The target was a polymerase nucleotidyl transferase domain-containing protein from Nitrospirota.

Target sequence: MEVKKTIDIQKLIKICRRHKINFLAIFGSYARGDYSEKSDLDLLIRFSEEVDDEITLLDFVGIEQELSEELQVKVDLLTEDSISPYIKKYIMDDLKVIYNEG

Starting minibinder sequence: QQQEQQQQEQAEEEAAEEALRAFYERQIRVVKEMRRRYRGASGGAAILRRLQRREGMLRRRLRRDLRFLRRVFRRRRRRQ

Backbone model:
């Protein structure tokens, strides 16, 4: 087996939980296993209801940048509302849920 | 008619692509407006870089989703 760059899942979970993210899944090339060194890490998240209305765009991009820096990969952070309805059903086919507390 | 069905499917594909572009353009517009607010602001350089990164990500997402949508319609045509 060729050694592939892997994602520190425990660090991912720790950061996401700190930001009150109660649903976390990976999709795209990382979920399928066909990623390369340059592939984005595609994450689908949901914030807990208690903070969801308070998250601003600046908060969101800050979390995305923190994840990217800590995991050493370009993170593409999405919520369900940021997924085009024309692609949503296809994304859901590739989804690998890391945790779901909602 | 076969010709009418092809024209309908072509129109459906074009409408889907237009809607997908509009979906991402709305999000990009919000990011661009925020970037404008921080342009020239003292201490705003880090925020501008994050917003620039976000805009780039949205444009990459649009390209990826368009390719995926086109692949869906190509598969439908091959099965006909």
């Amino acid at each position: 087996m060729e050694v592939k760059k892997t994602i520190d899942i425990q660090k991912l979970i720790k950061i996401c939980r700190r930001h009150k993210i109660n649903f976390l899944a990976i999709f795209g090339s990382y979920a399928r296993g066909d990623y390369s060194e340059k592939s984005d890490l595609d994450l689908l998240i949901r914030f807990s209801e208690e903070v969801d209305d308070e998250i601003t765009l600046l908060d969101f991009v800050g979390i995305e940048q923190e994840l990217s820096e800590e995991l050493q990969v370009k993170v593409d952070l999405l919520t369900e509302d940021s997924i085009s309805p024309y692609i949503k059903k296809y994304i859901m086919d590739d989804l690998k849920v890391i945790y779901n507390e909602g | 008619q076969q010709q009418e069905q092809q024209q309908q499917e072509q129109a459906e594909e074009e409408a889907a692509e237009e809607a997908l572009r509009a979906f991402y353009e709305r999000q990009i517009r919000v990011v661009k407006e925020m970037r404008r607010r921080y342009r020239g602001a003292s201490g705003g350089a880090a925020i501008l870089r994050r917003l620039q990164r976000r805009e780039g990500m949205l444009r990459r997402r649009l390209r990826r989703d368009l390719r995926f949508l086109r692949r869906v319609f190509r598969r439908r045509r091959r099965r006909q």

All structures and binding effects described here were computed, and none was measured.

### Step 1: F23Y+L69F+V72I

Spanning both binder helices, F23Y+L69F+V72I was predicted to weaken binding greatly. F23, on helix 1, had rested against target residues S82 to P85. On helix 2, L69 had grazed target Y86 and I87, and V72 had met target Y90. The variant could not be placed reliably, so crowding by the three larger side chains remained only a possible explanation.

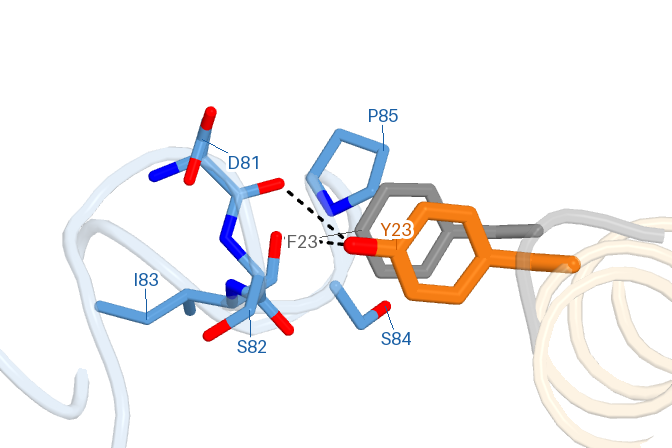
F23Y beside target D81 to P85, with the old side chain in gray, the new one in orange and target residues in blue. Each close-up shows one of several predicted models, with close polar atoms joined by dashes; the text counts only contacts that most of the models share.

### Step 2: R54M+D65V

Taken as a pair, R54M+D65V appeared to disfavor predicted binding strongly. On binder helix 2, R54 had lain against target F60 and V61, formed a salt bridge with E64 and hydrogen-bonded to the L77 backbone, while D65 had touched target I87. No dependable complex emerged, but methionine could plausibly have replaced only the nonpolar part of arginine's role.

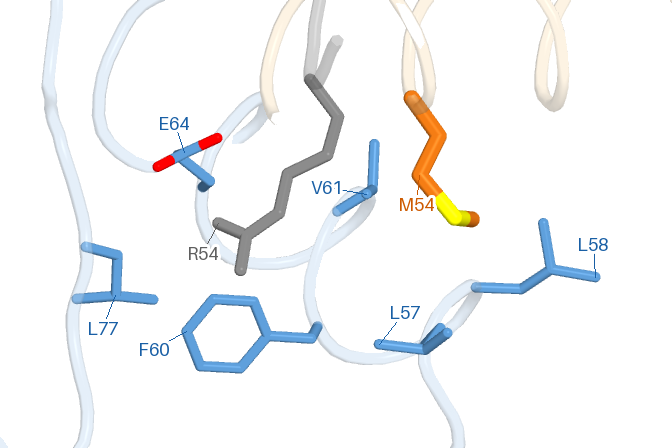
R54M near target F60, V61, E64 and L77.

### Step 3: L51V+F68N

Of the best design so far and the L51V+F68N variant, the former was the better predicted binder. On helix 2, L51 had contacted target L57 and L58, and F68 had covered target I87 and Y90. The variant's placement was uncertain, though shorter side chains, one of them polar, probably covered these hydrophobic patches less well.

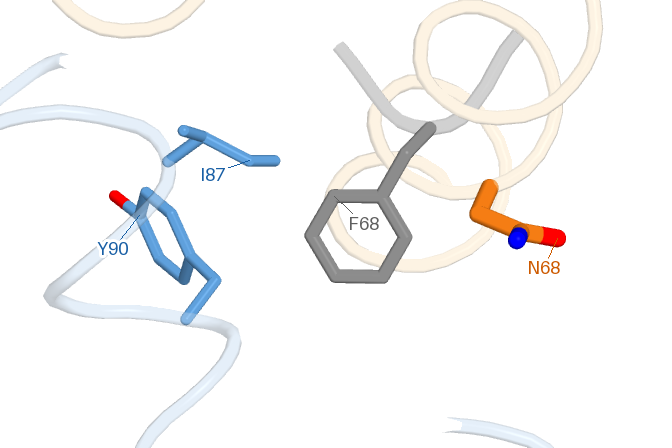
F68N beside target I87 and Y90.

### Step 4: F23H+Y38L

On binder helix 1, F23H+Y38L weakened modelled binding. Histidine put a smaller, more polar ring where F23 had met target S82 to P85, and leucine replaced the ring that had leaned on target L58. Without a trustworthy structure, neither change could be singled out.

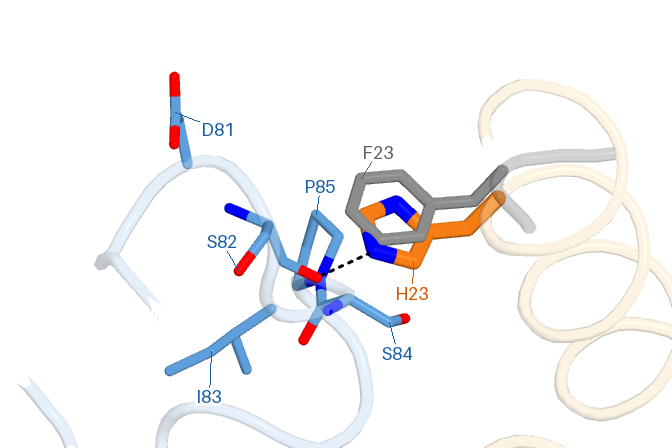
F23H alongside target D81 to P85.

### Step 5: M57L+L69F

Together, M57L+L69F appeared unfavorable for computed binding. On helix 2, M57 had lain against target D76, and L69 had only brushed target Y86 and I87. Branched leucine may have suited the polar strand less than flexible methionine, or phenylalanine may have been too bulky; the new contacts were unresolved.

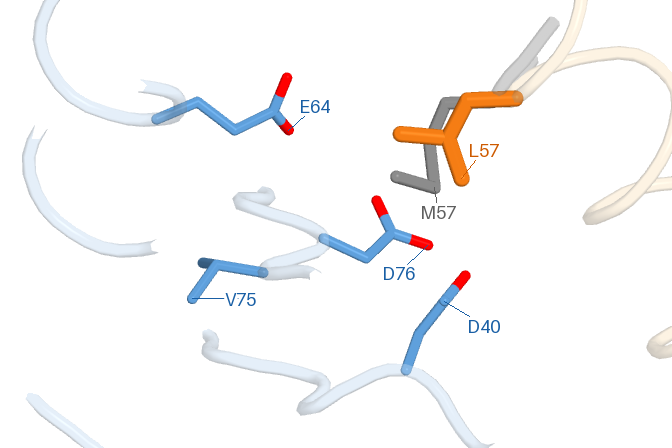
M57L near target D40, V75 and D76.

### Step 6: L51M+R54Y+R61K

Between the best design so far and L51M+R54Y+R61K, the predictions heavily favored the former. These helix 2 changes altered the binder's contact with target L57 and L58 and replaced the arginines paired with target E64 and D76. No binding arrangement was clear. Lysine retained the charge of R61 but lacked its broad guanidinium group, which may have contributed.

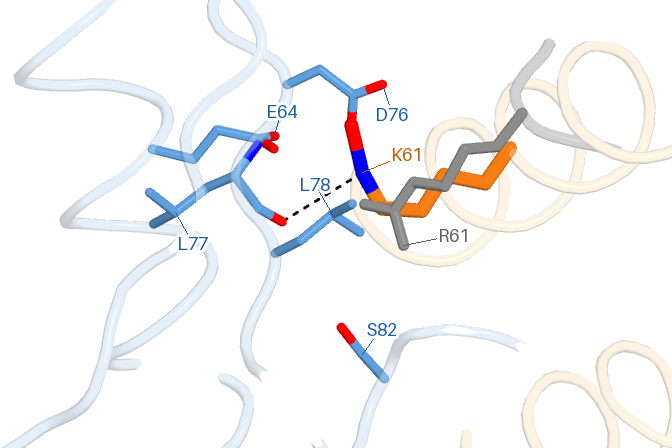
R61K near target D76, L77 and L78.

### Step 7: L51H+R61S

Within binder helix 2, L51H+R61S was expected to weaken binding. Histidine brought polarity to a position that had faced target L57 and L58. Serine was uncharged and probably too short to reach target D76 and L78 as R61 had, although the variant's own contacts could not be established.

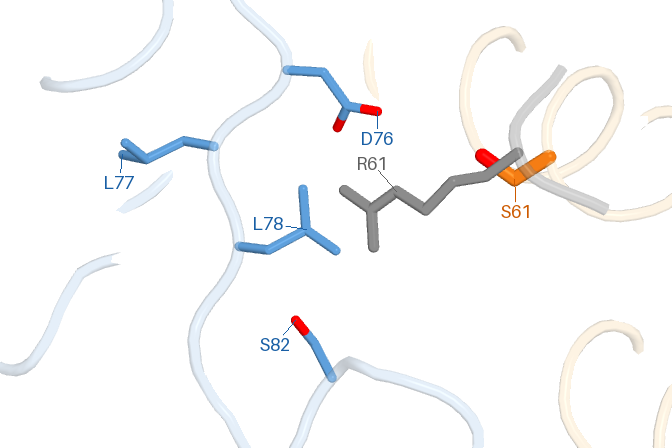
R61S near target D76 and L78, with the variant superimposed on the earlier design's pose.

### Step 8: Q27L+R54W

In combination, Q27L+R54W appeared highly unfavorable for predicted binding. Q27, on helix 1, had scarcely reached target S82, so the loss more plausibly arose at binder position 54. There, bulky tryptophan may have fitted poorly among target F60, V61 and E64, but no reliable model confirmed this.

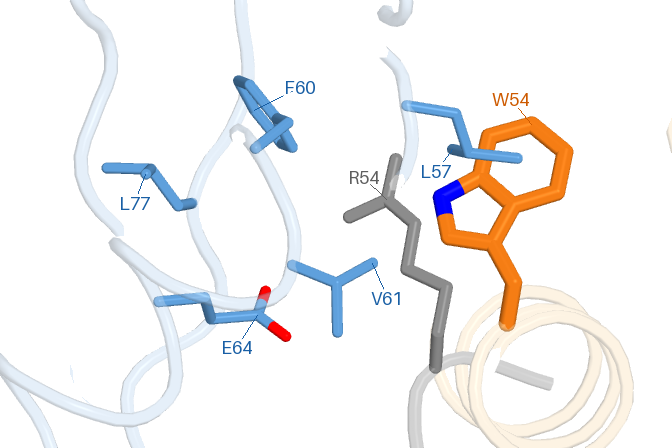
R54W near target F60, V61 and E64.

### Step 9: L20F+R53F+R54T

Compared with L20F+R53F+R54T, the best design so far was by far the better predicted binder. L20, on helix 1, had skimmed target S84 and Y86. Both arginines had paired with target E64, and R53 had also hydrogen-bonded to target Q65 and the V75 backbone. The variant had no settled placement, and may have left that glutamate without a partner.

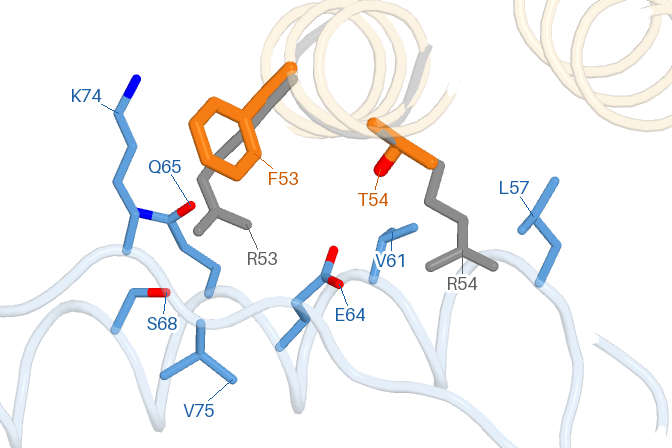
R53F+R54T near target V61, E64, Q65 and V75, with the variant overlaid on the earlier design's pose.

### Step 10: R60K+D65L

Along binder helix 2, R60K+D65L reduced predicted binding. R60 had formed a salt bridge with target D40 close to the like charge of target K74, and D65 had adjoined target I87. Lysine kept the charge and leucine seemed compatible with isoleucine, so the old contacts did not explain the loss, and the new ones were uncertain.

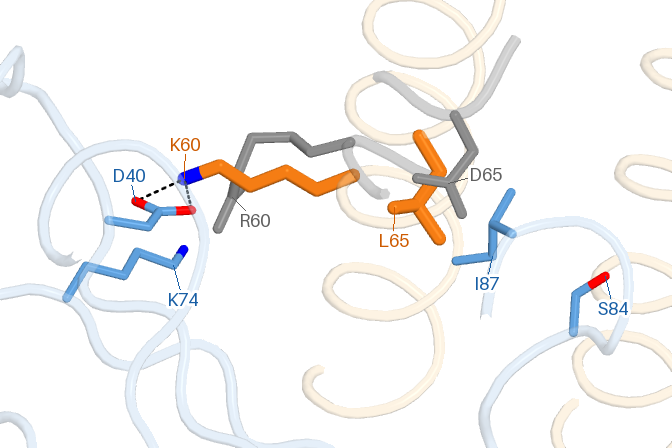
R60K+D65L with target D40, K74, S84 and I87.

### Step 11: R50L+R54H

Taken together, R50L+R54H appeared to favor predicted binding strongly, and the variant replaced the starting sequence as the best design so far. On helix 2, R50 had touched target V61, whereas L50 lay against target Q65. H54 still met target F60 and V61, but exchanged the E64 salt bridge for a hydrogen bond and lost the bond to the L77 backbone. Binder R53 gained packing against target Q65, as did M57 against target D40, while L51 lost target L57.

The salt bridge at position 54 was therefore dispensable in this setting. Histidine may have offered a polar group at a reach that methionine, tyrosine, tryptophan and threonine could not match, but its effect was never separated from that of R50L.

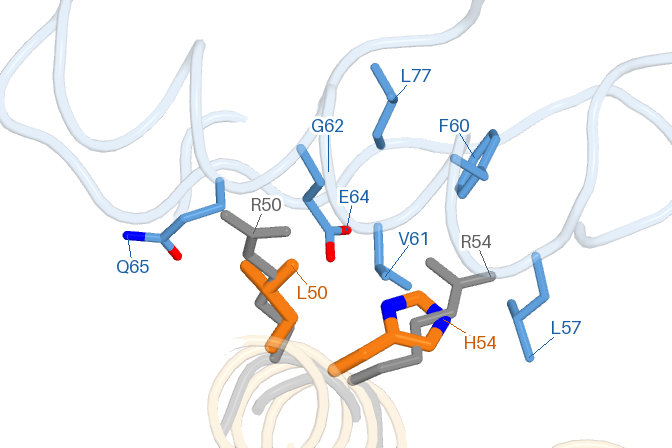
R50L+R54H beside target F60, V61, E64 and Q65.

### Step 12: F23R+V30F

Of the best design so far and F23R+V30F, the former was predicted to bind much better. On helix 1, a charge replaced the nonpolar ring facing target S82 to P85, and a large ring replaced V30, which had just reached target L57. Either might have disrupted the fit, as the complex could not be modelled with confidence.

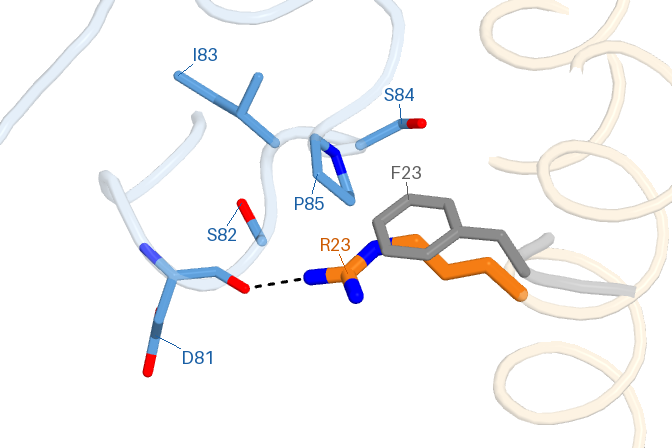
F23R beside target D81 to P85.

### Step 13: A16Q+R64K

With one change on each binder helix, A16Q+R64K strengthened predicted binding and was carried forward. A16 had grazed target Y86, and Q16 made no consistent contact. R64 had formed salt bridges with target D42 and D76; K64 kept both and added D40. Fuller engagement of this acidic cluster was the likelier cause, though it was not tested alone.

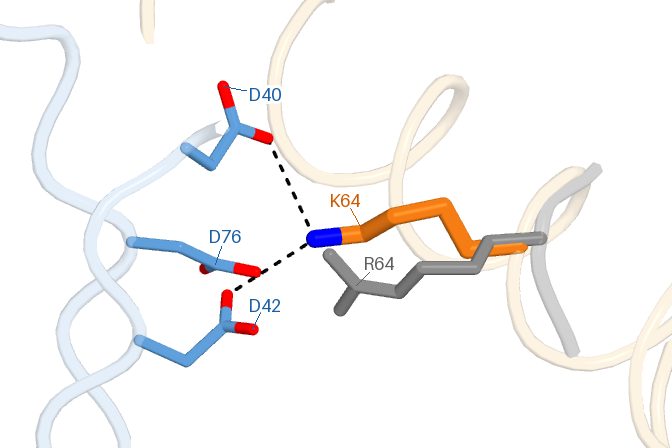
R64K with target D40, D42 and D76.

### Step 14: Y38K+F68V

As a pair, Y38K+F68V appeared roughly neutral for modelled binding and was not retained. On helix 1, K38 only brushed target L58, where tyrosine had packed. On helix 2, V68 preserved the contact with target Y90, suggesting that an aromatic ring was not essential there.

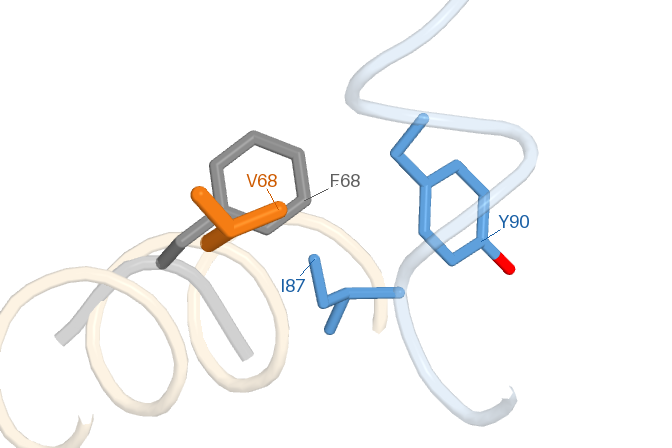
F68V beside target I87 and Y90.

### Step 15: A19E+F23M+F68L

Between the best design so far and A19E+F23M+F68L, the better predicted binder was the variant, which was carried forward. On helix 1, E19 kept alanine's contact with target Y86 and added a hydrogen bond to it, while M23 touched only S84 of the target stretch that F23 had covered. On helix 2, L68 reached target I87 as well as Y90, L69 settled against I87, and R61 gained a hydrogen bond to the target L77 backbone. These gains may have outweighed the narrower contact at position 23, but no single change could be credited.

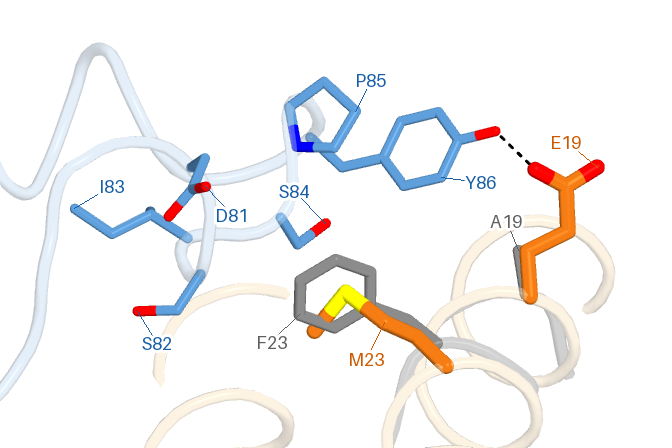
A19E+F23M along target D81 to Y86.

### Step 16: V31T+Y38W

On binder helix 1, V31T+Y38W weakened computed binding. T31 skimmed target L57 as valine had, and W38 rested on target L58 as tyrosine had. The contacts thus did not account for the decline.

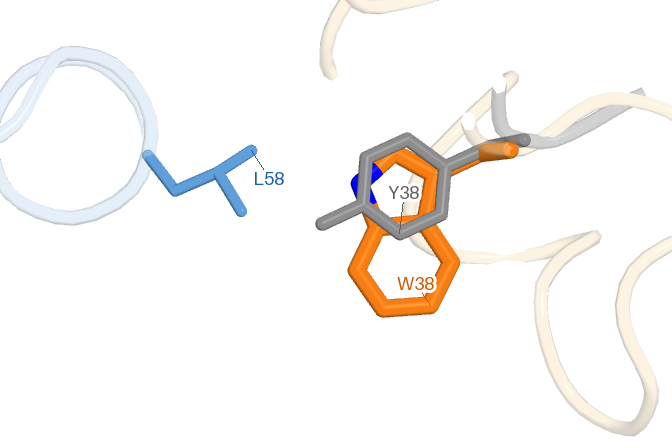
Y38W beside target L58.

### Step 17: G56E+V72I

Considered jointly, G56E+V72I appeared to leave predicted binding about the same and was not kept. On helix 2, neither G56 nor E56 engaged the target steadily. I72 met target Y90 as valine had, while binder L68 lost that contact, so the extra methyl group seemed to bring no net benefit.

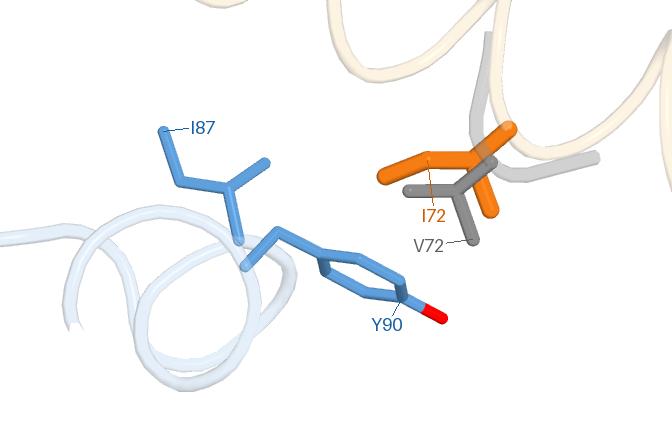
V72I near target I87 and Y90.

### Step 18: E19L+L69K

Against E19L+L69K, the best design so far was the much stronger predicted binder. On helix 1, L19 still touched target Y86 but could not form glutamate's hydrogen bond. On helix 2, K69 lay against target Y86, whereas leucine had met I87. Both the lost bond and the new charge beside a hydrophobic patch may have contributed.

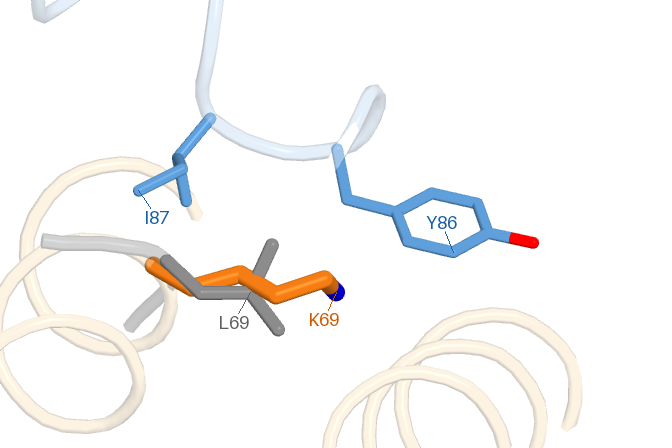
L69K beside target Y86 and I87.

### The final design and the target's preferences

The best design overall came from step 15 and carried A16Q+A19E+F23M+R50L+R54H+R64K+F68L.

Final sequence: QQQEQQQQEQAEEEAQEEELRAMYERQIRVVKEMRRRYRGASGGAAILRLLQRHEGMLRRRLRKDLRLLRRVFRRRRRRQ

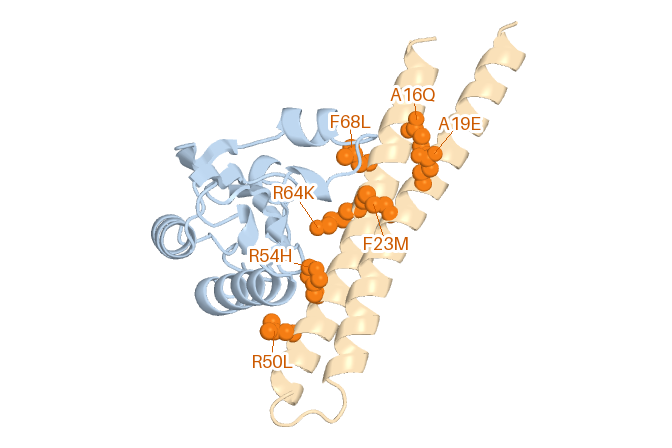
The final complex, with the target in pale blue, the binder in pale orange and side chains that differ from the start as orange spheres.

Because changes were always made in groups, preferences at single positions remained inferences. The predictions favored a binder whose second helix presented positive charges, R60, R61 and K64, to the acidic cluster of target D40, D42 and D76, with flexible M57 alongside. Facing target V61, E64 and Q65, they favored leucine at position 50 with hydrogen-bonding R53 and H54.

Largely nonpolar contacts completed the interface: binder M34, Y38 and L51 covered target L58, and L68, L69 and V72 covered target I87 and Y90. On helix 1, the favored combination placed a hydrogen-bond acceptor, E19, against target Y86 and flexible, nonpolar M23 against target S84.

The predictions disfavored combinations with tyrosine, histidine or arginine at binder position 23, methionine, threonine or a large aromatic at 54, phenylalanine or lysine at 69, or the tested replacements of L51, R61 and D65.